A two-helix minibinder against a secretion activator protein

The starting design is a 64-residue minibinder whose two helices lie against a largely helical domain of a secretion activator protein.

Target sequence: MVLRHEGGYVNNPNDSGGATNRGIAWNTWVAYAKQDLGIDPTLDNLKKLTDEQAEIIYRKRYWQPKGFCRIESDRLGLMIYDWSITSGGAIKKIQQLLVNEFNQNLNIDGKMGEETALIINSLSEQDKLLTRITEIRKEYYTNLAIKKDGTHTKNYVFLKGWLNRVDDCLTVKIDED

Starting design: MSDALWKFIMGLAMARIILEKIYKELSDDDDDDDLTLILLFALQNKAWKDGLKRFNKYLEKEKQ

In silico complex, binder last:
Amino acid sequence: MVLRHEGGYVNNPNDSGGATNRGIAWNTWVAYAKQDLGIDPTLDNLKKLTDEQAEIIYRKRYWQPKGFCRIESDRLGLMIYDWSITSGGAIKKIQQLLVNEFNQNLNIDGKMGEETALIINSLSEQDKLLTRITEIRKEYYTNLAIKKDGTHTKNYVFLKGWLNRVDDCLTVKIDED
Amino acid sequence: MSDALWKFIMGLAMARIILEKIYKELSDDDDDDDLTLILLFALQNKAWKDGLKRFNKYLEKEKQ
């Protein structure tokens, strides 16, 4: 049912407070449509929400408060963020890496906040950090796909695609110089 | 992060939010995590491809 709507619109017909489109939930819509877009927060206007409009709300309300946007290196930011989307433990593993191998002192809370982002920006060895994050991310996928005894899990069929994704984060052209 | 990279990354984040809501509606009594992983990576891959197209178009526009 919900997948028939363009761009991920979701509506629970028994609860108008459950309507969403493009990741913008009804409560978010009511709170920010006027402020961020200059649009009355009606259901009809939520149904018409474009990717560009959703981007504005999401950037202001969900992205800019987070530490990810504070990471100055686009390459590091991309690698870290891409991993964190599908892996709930990614940030904690990166924080552990910063403490254990880069001599940093920070709270290992699994949340990319301003503290962690500023520490990443302060490192003189950011190429080394990128290399180590790349290695631990690949190890994470390999451990999902291959057991310690060398046998394959159900996830093995995805391993090549997962490893290719990590390489894509390293190689995709993102410089705007 | 650059504005161009944000447009790429935001698509990935929105795809995750949409999938998470859809998954909760479909799998509330399902113990099979394999379906969850399949759906998450499939949406992440689609969002990456779509985001990369938008990002490349934005970069070409900036060169004009």

The binder's first helix rests W6, F8, I9 and A13 on a surface that includes target Y58, W63, L78 and Y81, while D3 and K7 pair with target R59 and E55. Its second helix runs from target K154 past F158, W162 and R165 to I174. All structures and outcomes here are computed, and no measured affinity supports any of them. Each step edits the binder and is compared with the reference, the best design up to that point.

The first step is I9V/F41W/W48Q. Binder I9 packs on target W63, F41 on target T86, Y141 and W162, and W48 on target L78, D82, R165, D168, C169 and V172. The variant ranks lower and has no reliable pose. Trading a broad aromatic face for glutamine plausibly costs packing, but the other edits could also contribute.

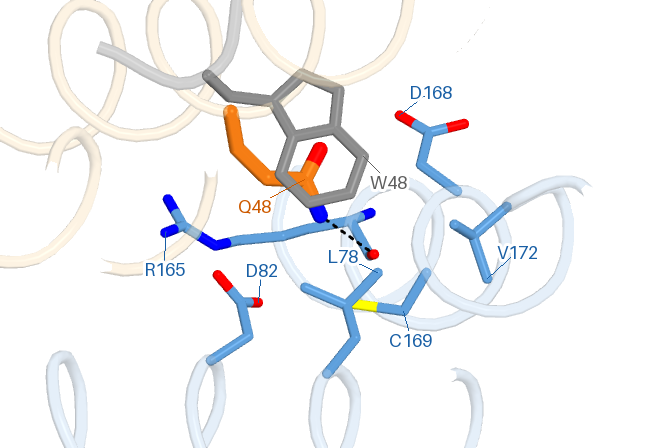
W48Q beside target L78, D82, R165, D168, C169 and V172, with the old side chain gray, the new one orange and target residues blue. The close-ups each come from a single predicted structure, whose polar contacts are dashed; only those that persist from model to model count as bonds in the text.

L37V/F41S alters a leucine that grazes target N155 and the phenylalanine lying against target W162. The predicted effect is negative. The model cannot place this binder with confidence, perhaps because serine is too short to cover the surface under the ring.

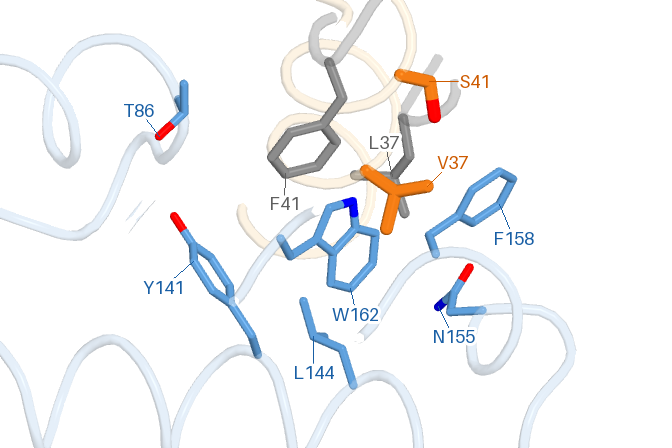
F41S and L37V near target T86, Y141, N155, F158 and W162.

Next comes L12I/R16Q/N45L. Binder L12 and R16 both lean on target I85, R16 also hydrogen-bonds to its backbone, and N45 hydrogen-bonds to target R165. The result is a large predicted gain, and this becomes the reference. The pose shifts: I12 and Q16 stay on target I85, while L45 settles on target F158, G161 and W162. Leucine probably suits that nonpolar patch better than an amide, though the three edits share the credit.

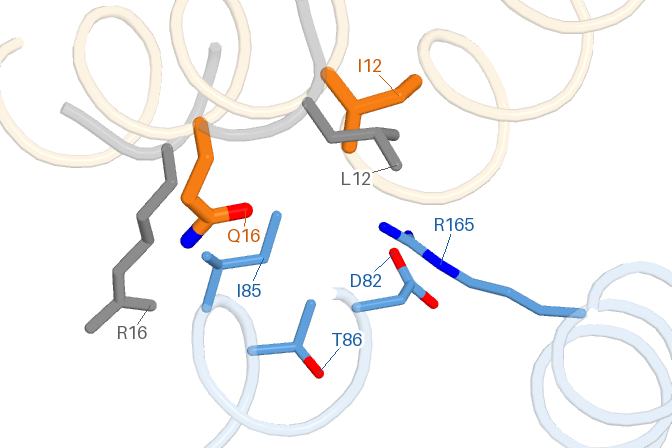
L12I and R16Q with target D82, I85, T86 and R165.

W48F alone replaces an indole that now packs on target D82, R165, D168 and C169 and hydrogen-bonds to D168. The variant ranks about level and is not kept. Phenylalanine retains the packing without the hydrogen bond, suggesting that the ring matters more than its polar nitrogen.

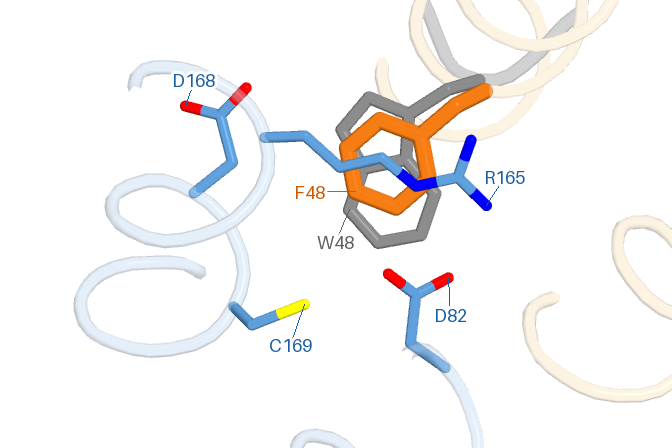
W48F among target D82, R165, D168 and C169.

In I12L/K21A/F41Q/L59Q, the outgoing residues are I12 on target I85, K21 on target V10 and the G18 backbone, F41 on target F158 and W162, and L59, just reaching target K173. The combination underperforms in silico. Q41 keeps its aromatic neighbors and Q59 bonds to the target K173 backbone, but L12 makes only glancing contact and A21 has no steady partner. A looser first helix may explain the loss.

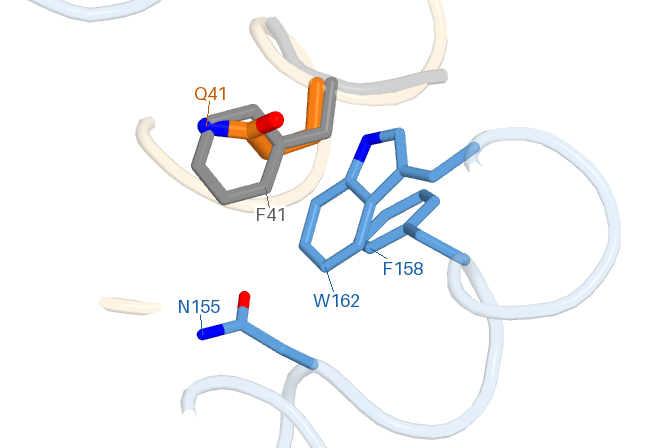
F41Q beside target N155, F158 and W162.

D34Q/I38G/Q44R/L52F runs along the second helix, where D34 forms a salt bridge with target K154, I38 packs on target F158, Q44 bonds through its backbone to target R165, and L52 lies on target D168 and V172. A large predicted loss follows, with no dependable pose. Glycine may weaken the helix and the new arginine may repel target R165, but neither cause is isolated.

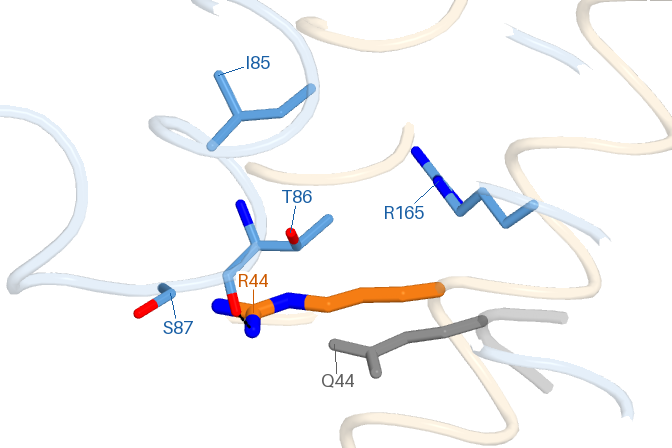
Q44R near target I85, T86, S87 and R165.

A4K changes an alanine with no lasting target contact. It is superior by the score and is carried forward. The lysine only brushes target E176 and D177, so loose attraction to this acidic tail is a plausible reason. Binder S2 also regains a backbone hydrogen bond to target D74.

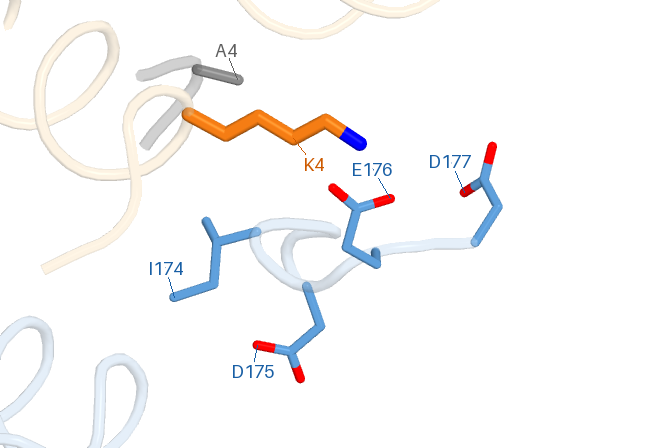
A4K beside target I174, D175, E176 and D177.

F8L/M14H/W48Q replaces F8 on target L78, M14 on target E6, R22 and Y58, and W48 in its site around target R165 and C169. The variant ranks far lower. It cannot be positioned reliably, as happened before with glutamine at 48, which strengthens the case for a ring there without proving it.

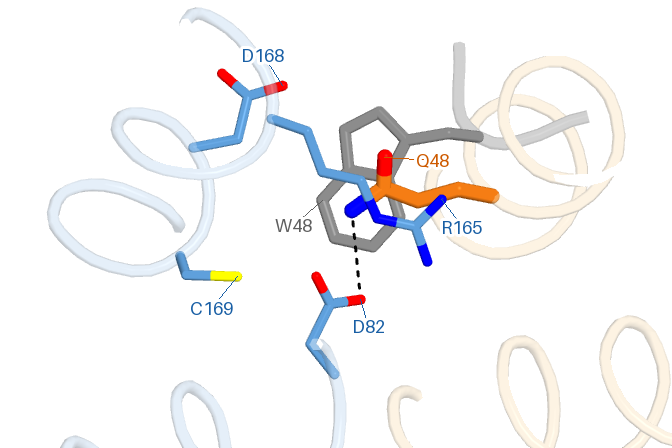
W48Q with target D82, R165, D168 and C169.

R54Q removes an arginine in marginal contact with target R4. The predicted effect is neutral, and the reference stands. Glutamine finds no steady partner, so this position seems peripheral.

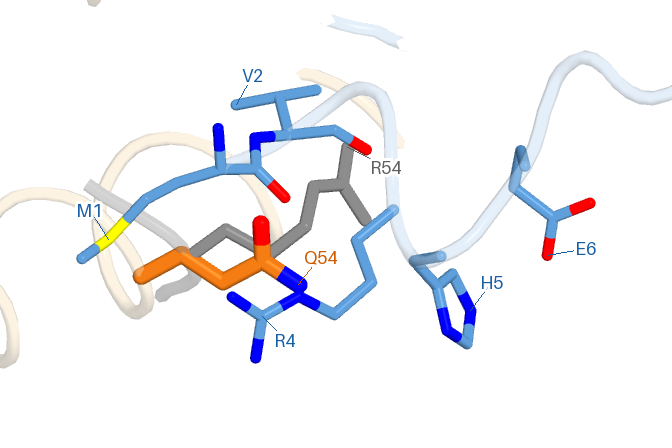
R54Q near target M1, V2, R4, H5 and E6.

L5A/F41R/W48F edits L5, which touches target D74, L78 and I174, along with F41 on target F158 and W162, and W48 with its bond to target D168. This set outperforms the reference in silico and replaces it. A5 still meets target D74 and I174, and F48 covers target R165, D168 and C169. R41 keeps both aromatic contacts and adds a hydrogen bond to target N155, as a long chain with a polar tip can. Since W48F alone was neutral earlier, the gain more likely involves R41 or A5.

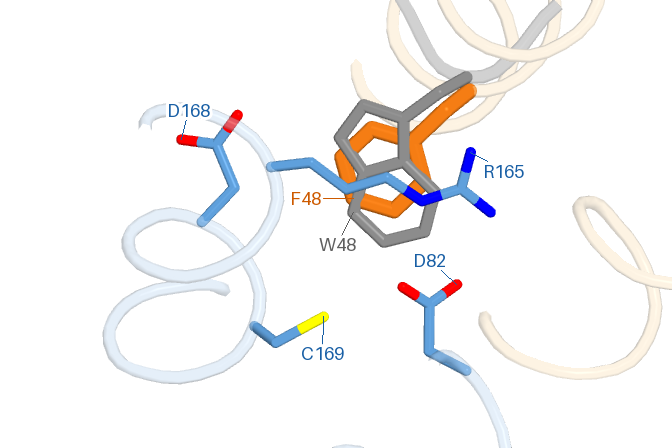
W48F against target D82, R165, D168 and C169.

M1Y/K4M/R41Y/F48Q changes M1, which sits on target W63, D74 and G77, and K4, now on target I174, together with the newly installed R41 and F48. The predicted effect is strongly negative, and no convincing pose emerges. Glutamine again displaces the ring at 48, although losing the positive charges at 4 and 41 could matter too.

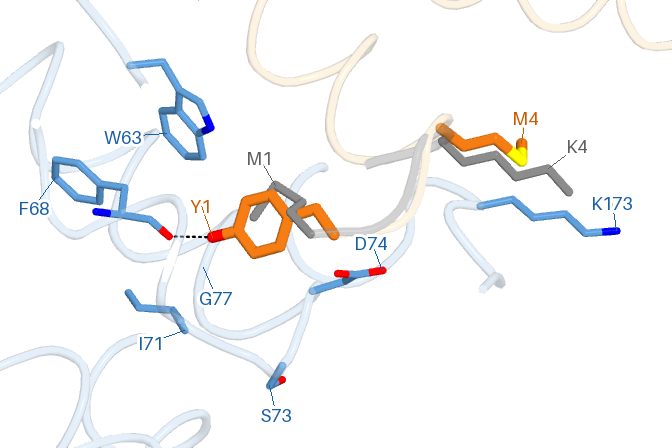
M1Y and K4M near target W63, D74, G77 and K173.

F8W/L59Y enlarges the residue packed on target L78 and V172 and the one resting on target K173. It is far inferior by the score. W8 keeps the same neighbors, but Y59 leaves the target, and binder S2, F48 and L52 lose contacts with target I174, C169 and D168, respectively. The extra bulk may pry this end of the interface apart.

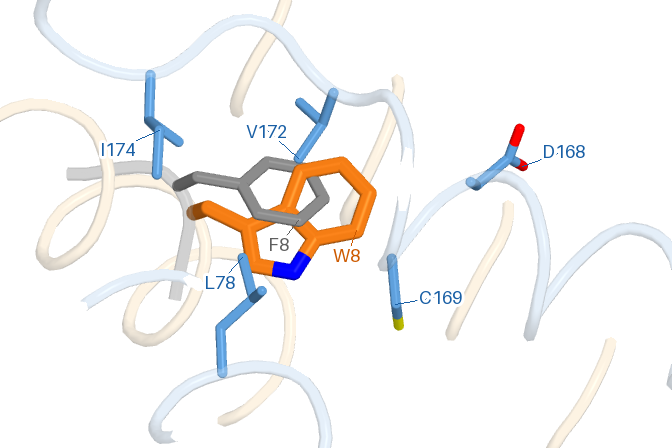
F8W among target L78, D168, C169, V172 and I174.

D34E/G51A lengthens the acid paired with target K154 and replaces a helical glycine that has no steady target contact. There is a predicted gain, and both edits are kept. E34 preserves the salt bridge and also packs on the lysine. A51 stays clear of the target but may steady the helix, and either effect could be responsible.

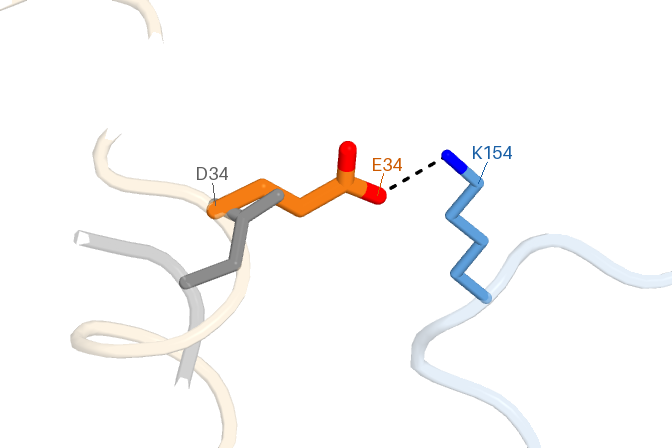
D34E beside target K154.

In A13M/I22Q/D50G, only A13 starts with a steady partner, target Y81. The ranking is essentially unchanged, and the variant is set aside. M13 reaches target Y58, Y62 and W63 as well as Y81, while the other two positions remain unengaged. The contacts do not explain why the wider packing brings no advantage.

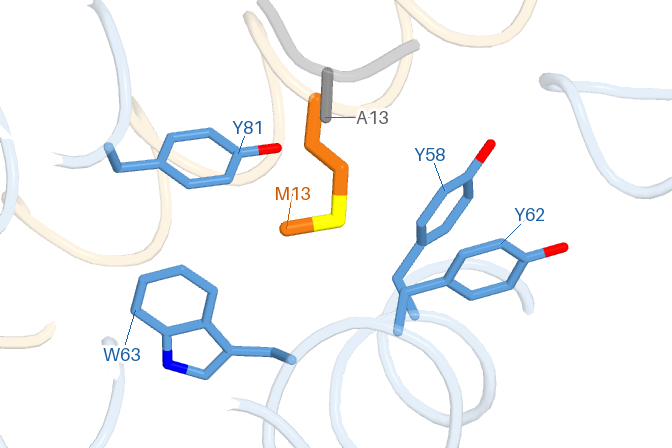
A13M among target Y58, Y62, W63 and Y81.

K7F/Q44R/F55R replaces K7, salt-bridged to target E55, Q44, beside target R165, and F55, spread over target V172, K173 and I174. It underperforms badly in silico and yields no trustworthy pose. A charge pair is removed and both new arginines would sit near basic target residues, any of which might hurt.

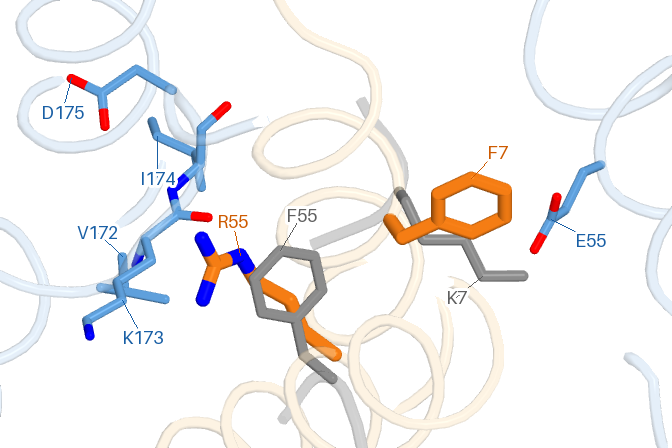
F55R and K7F, laid onto the earlier design's pose, with target E55, V172, K173 and I174.

A13M/L19A/I38M/D50G changes A13 on target Y81, I38 on target F158, and two residues without steady contacts. The variant ranks higher and becomes the reference. M13 again fills the aromatic cluster, and M38 spans target K154 and F158. Because A13M and D50G were also in a neutral variant, the difference may come from M38, from A19 or from retaining I22.

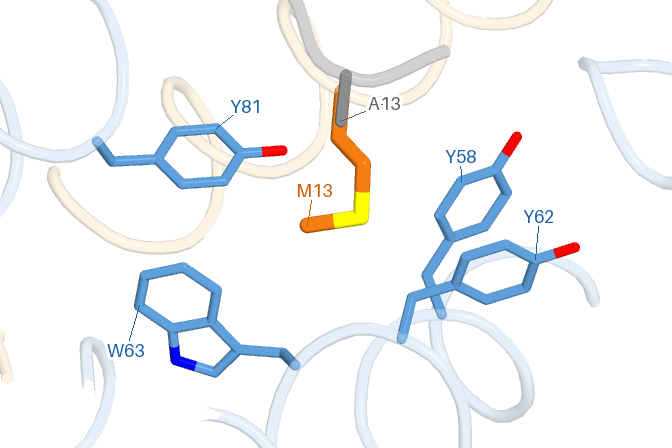
A13M with target Y58, Y62, W63 and Y81.

A42H/F55P alters A42, packed on target F158, and F55, on target V172, K173 and I174. The predicted loss is large. H42 hardly meets its partner, P55 has no steady contact, and binder S2, K4 and A5 all let go of target I174. Proline probably both disturbs the helix and removes a ring that holds the target's tail.

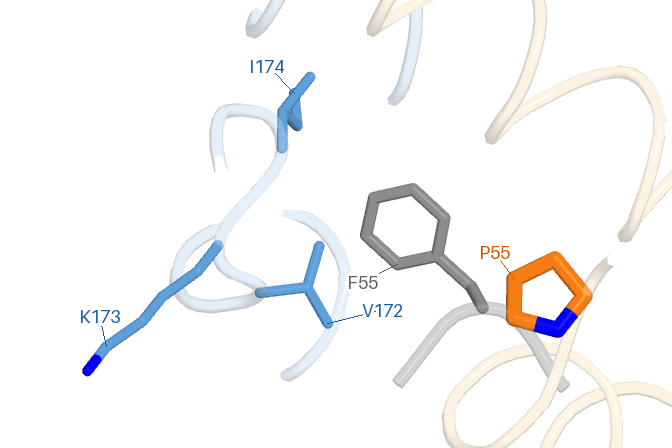
F55P beside target V172, K173 and I174.

The best design overall is therefore the reference established by A13M/L19A/I38M/D50G. It ranks far higher than the start, and its predicted interface is confident.

Final design: MSDKAWKFIMGIMMAQIIAEKIYKELSDDDDDDELTLMLLRALQLKAFKGALKRFNKYLEKEKQ

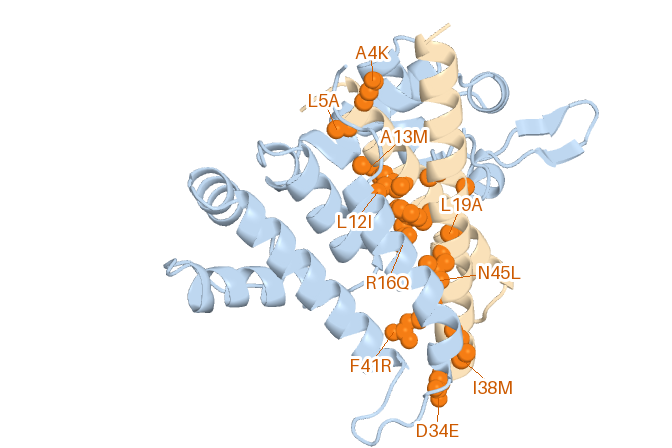
The whole final complex, with the target pale blue, the binder pale orange and side chains that differ from the start as orange spheres.

The predictions favor a mostly nonpolar interface with polar contacts at its edges. On the binder's first helix, W6, I9, M10, M13 and I17 cover the aromatic surface of target Y58, Y62, W63 and Y81. On the second, M38, A42 and L45 gather around target F158, and position 41 does well with an arginine that lies on the rings and bonds to target N155. Position 48 suits phenylalanine or tryptophan against target R165 and C169, while phenylalanines at 8 and 55 hold target V172 and I174. At the margins, the models favor lysine at 4, near the acidic tail, and retain lysine at 7, opposite target E55.

They disfavor variants with glutamine at 48, arginine at 44, proline or arginine at 55, or either leucine or tryptophan at 8. Each of these was tried only alongside other edits, so the warnings are inferences from combinations.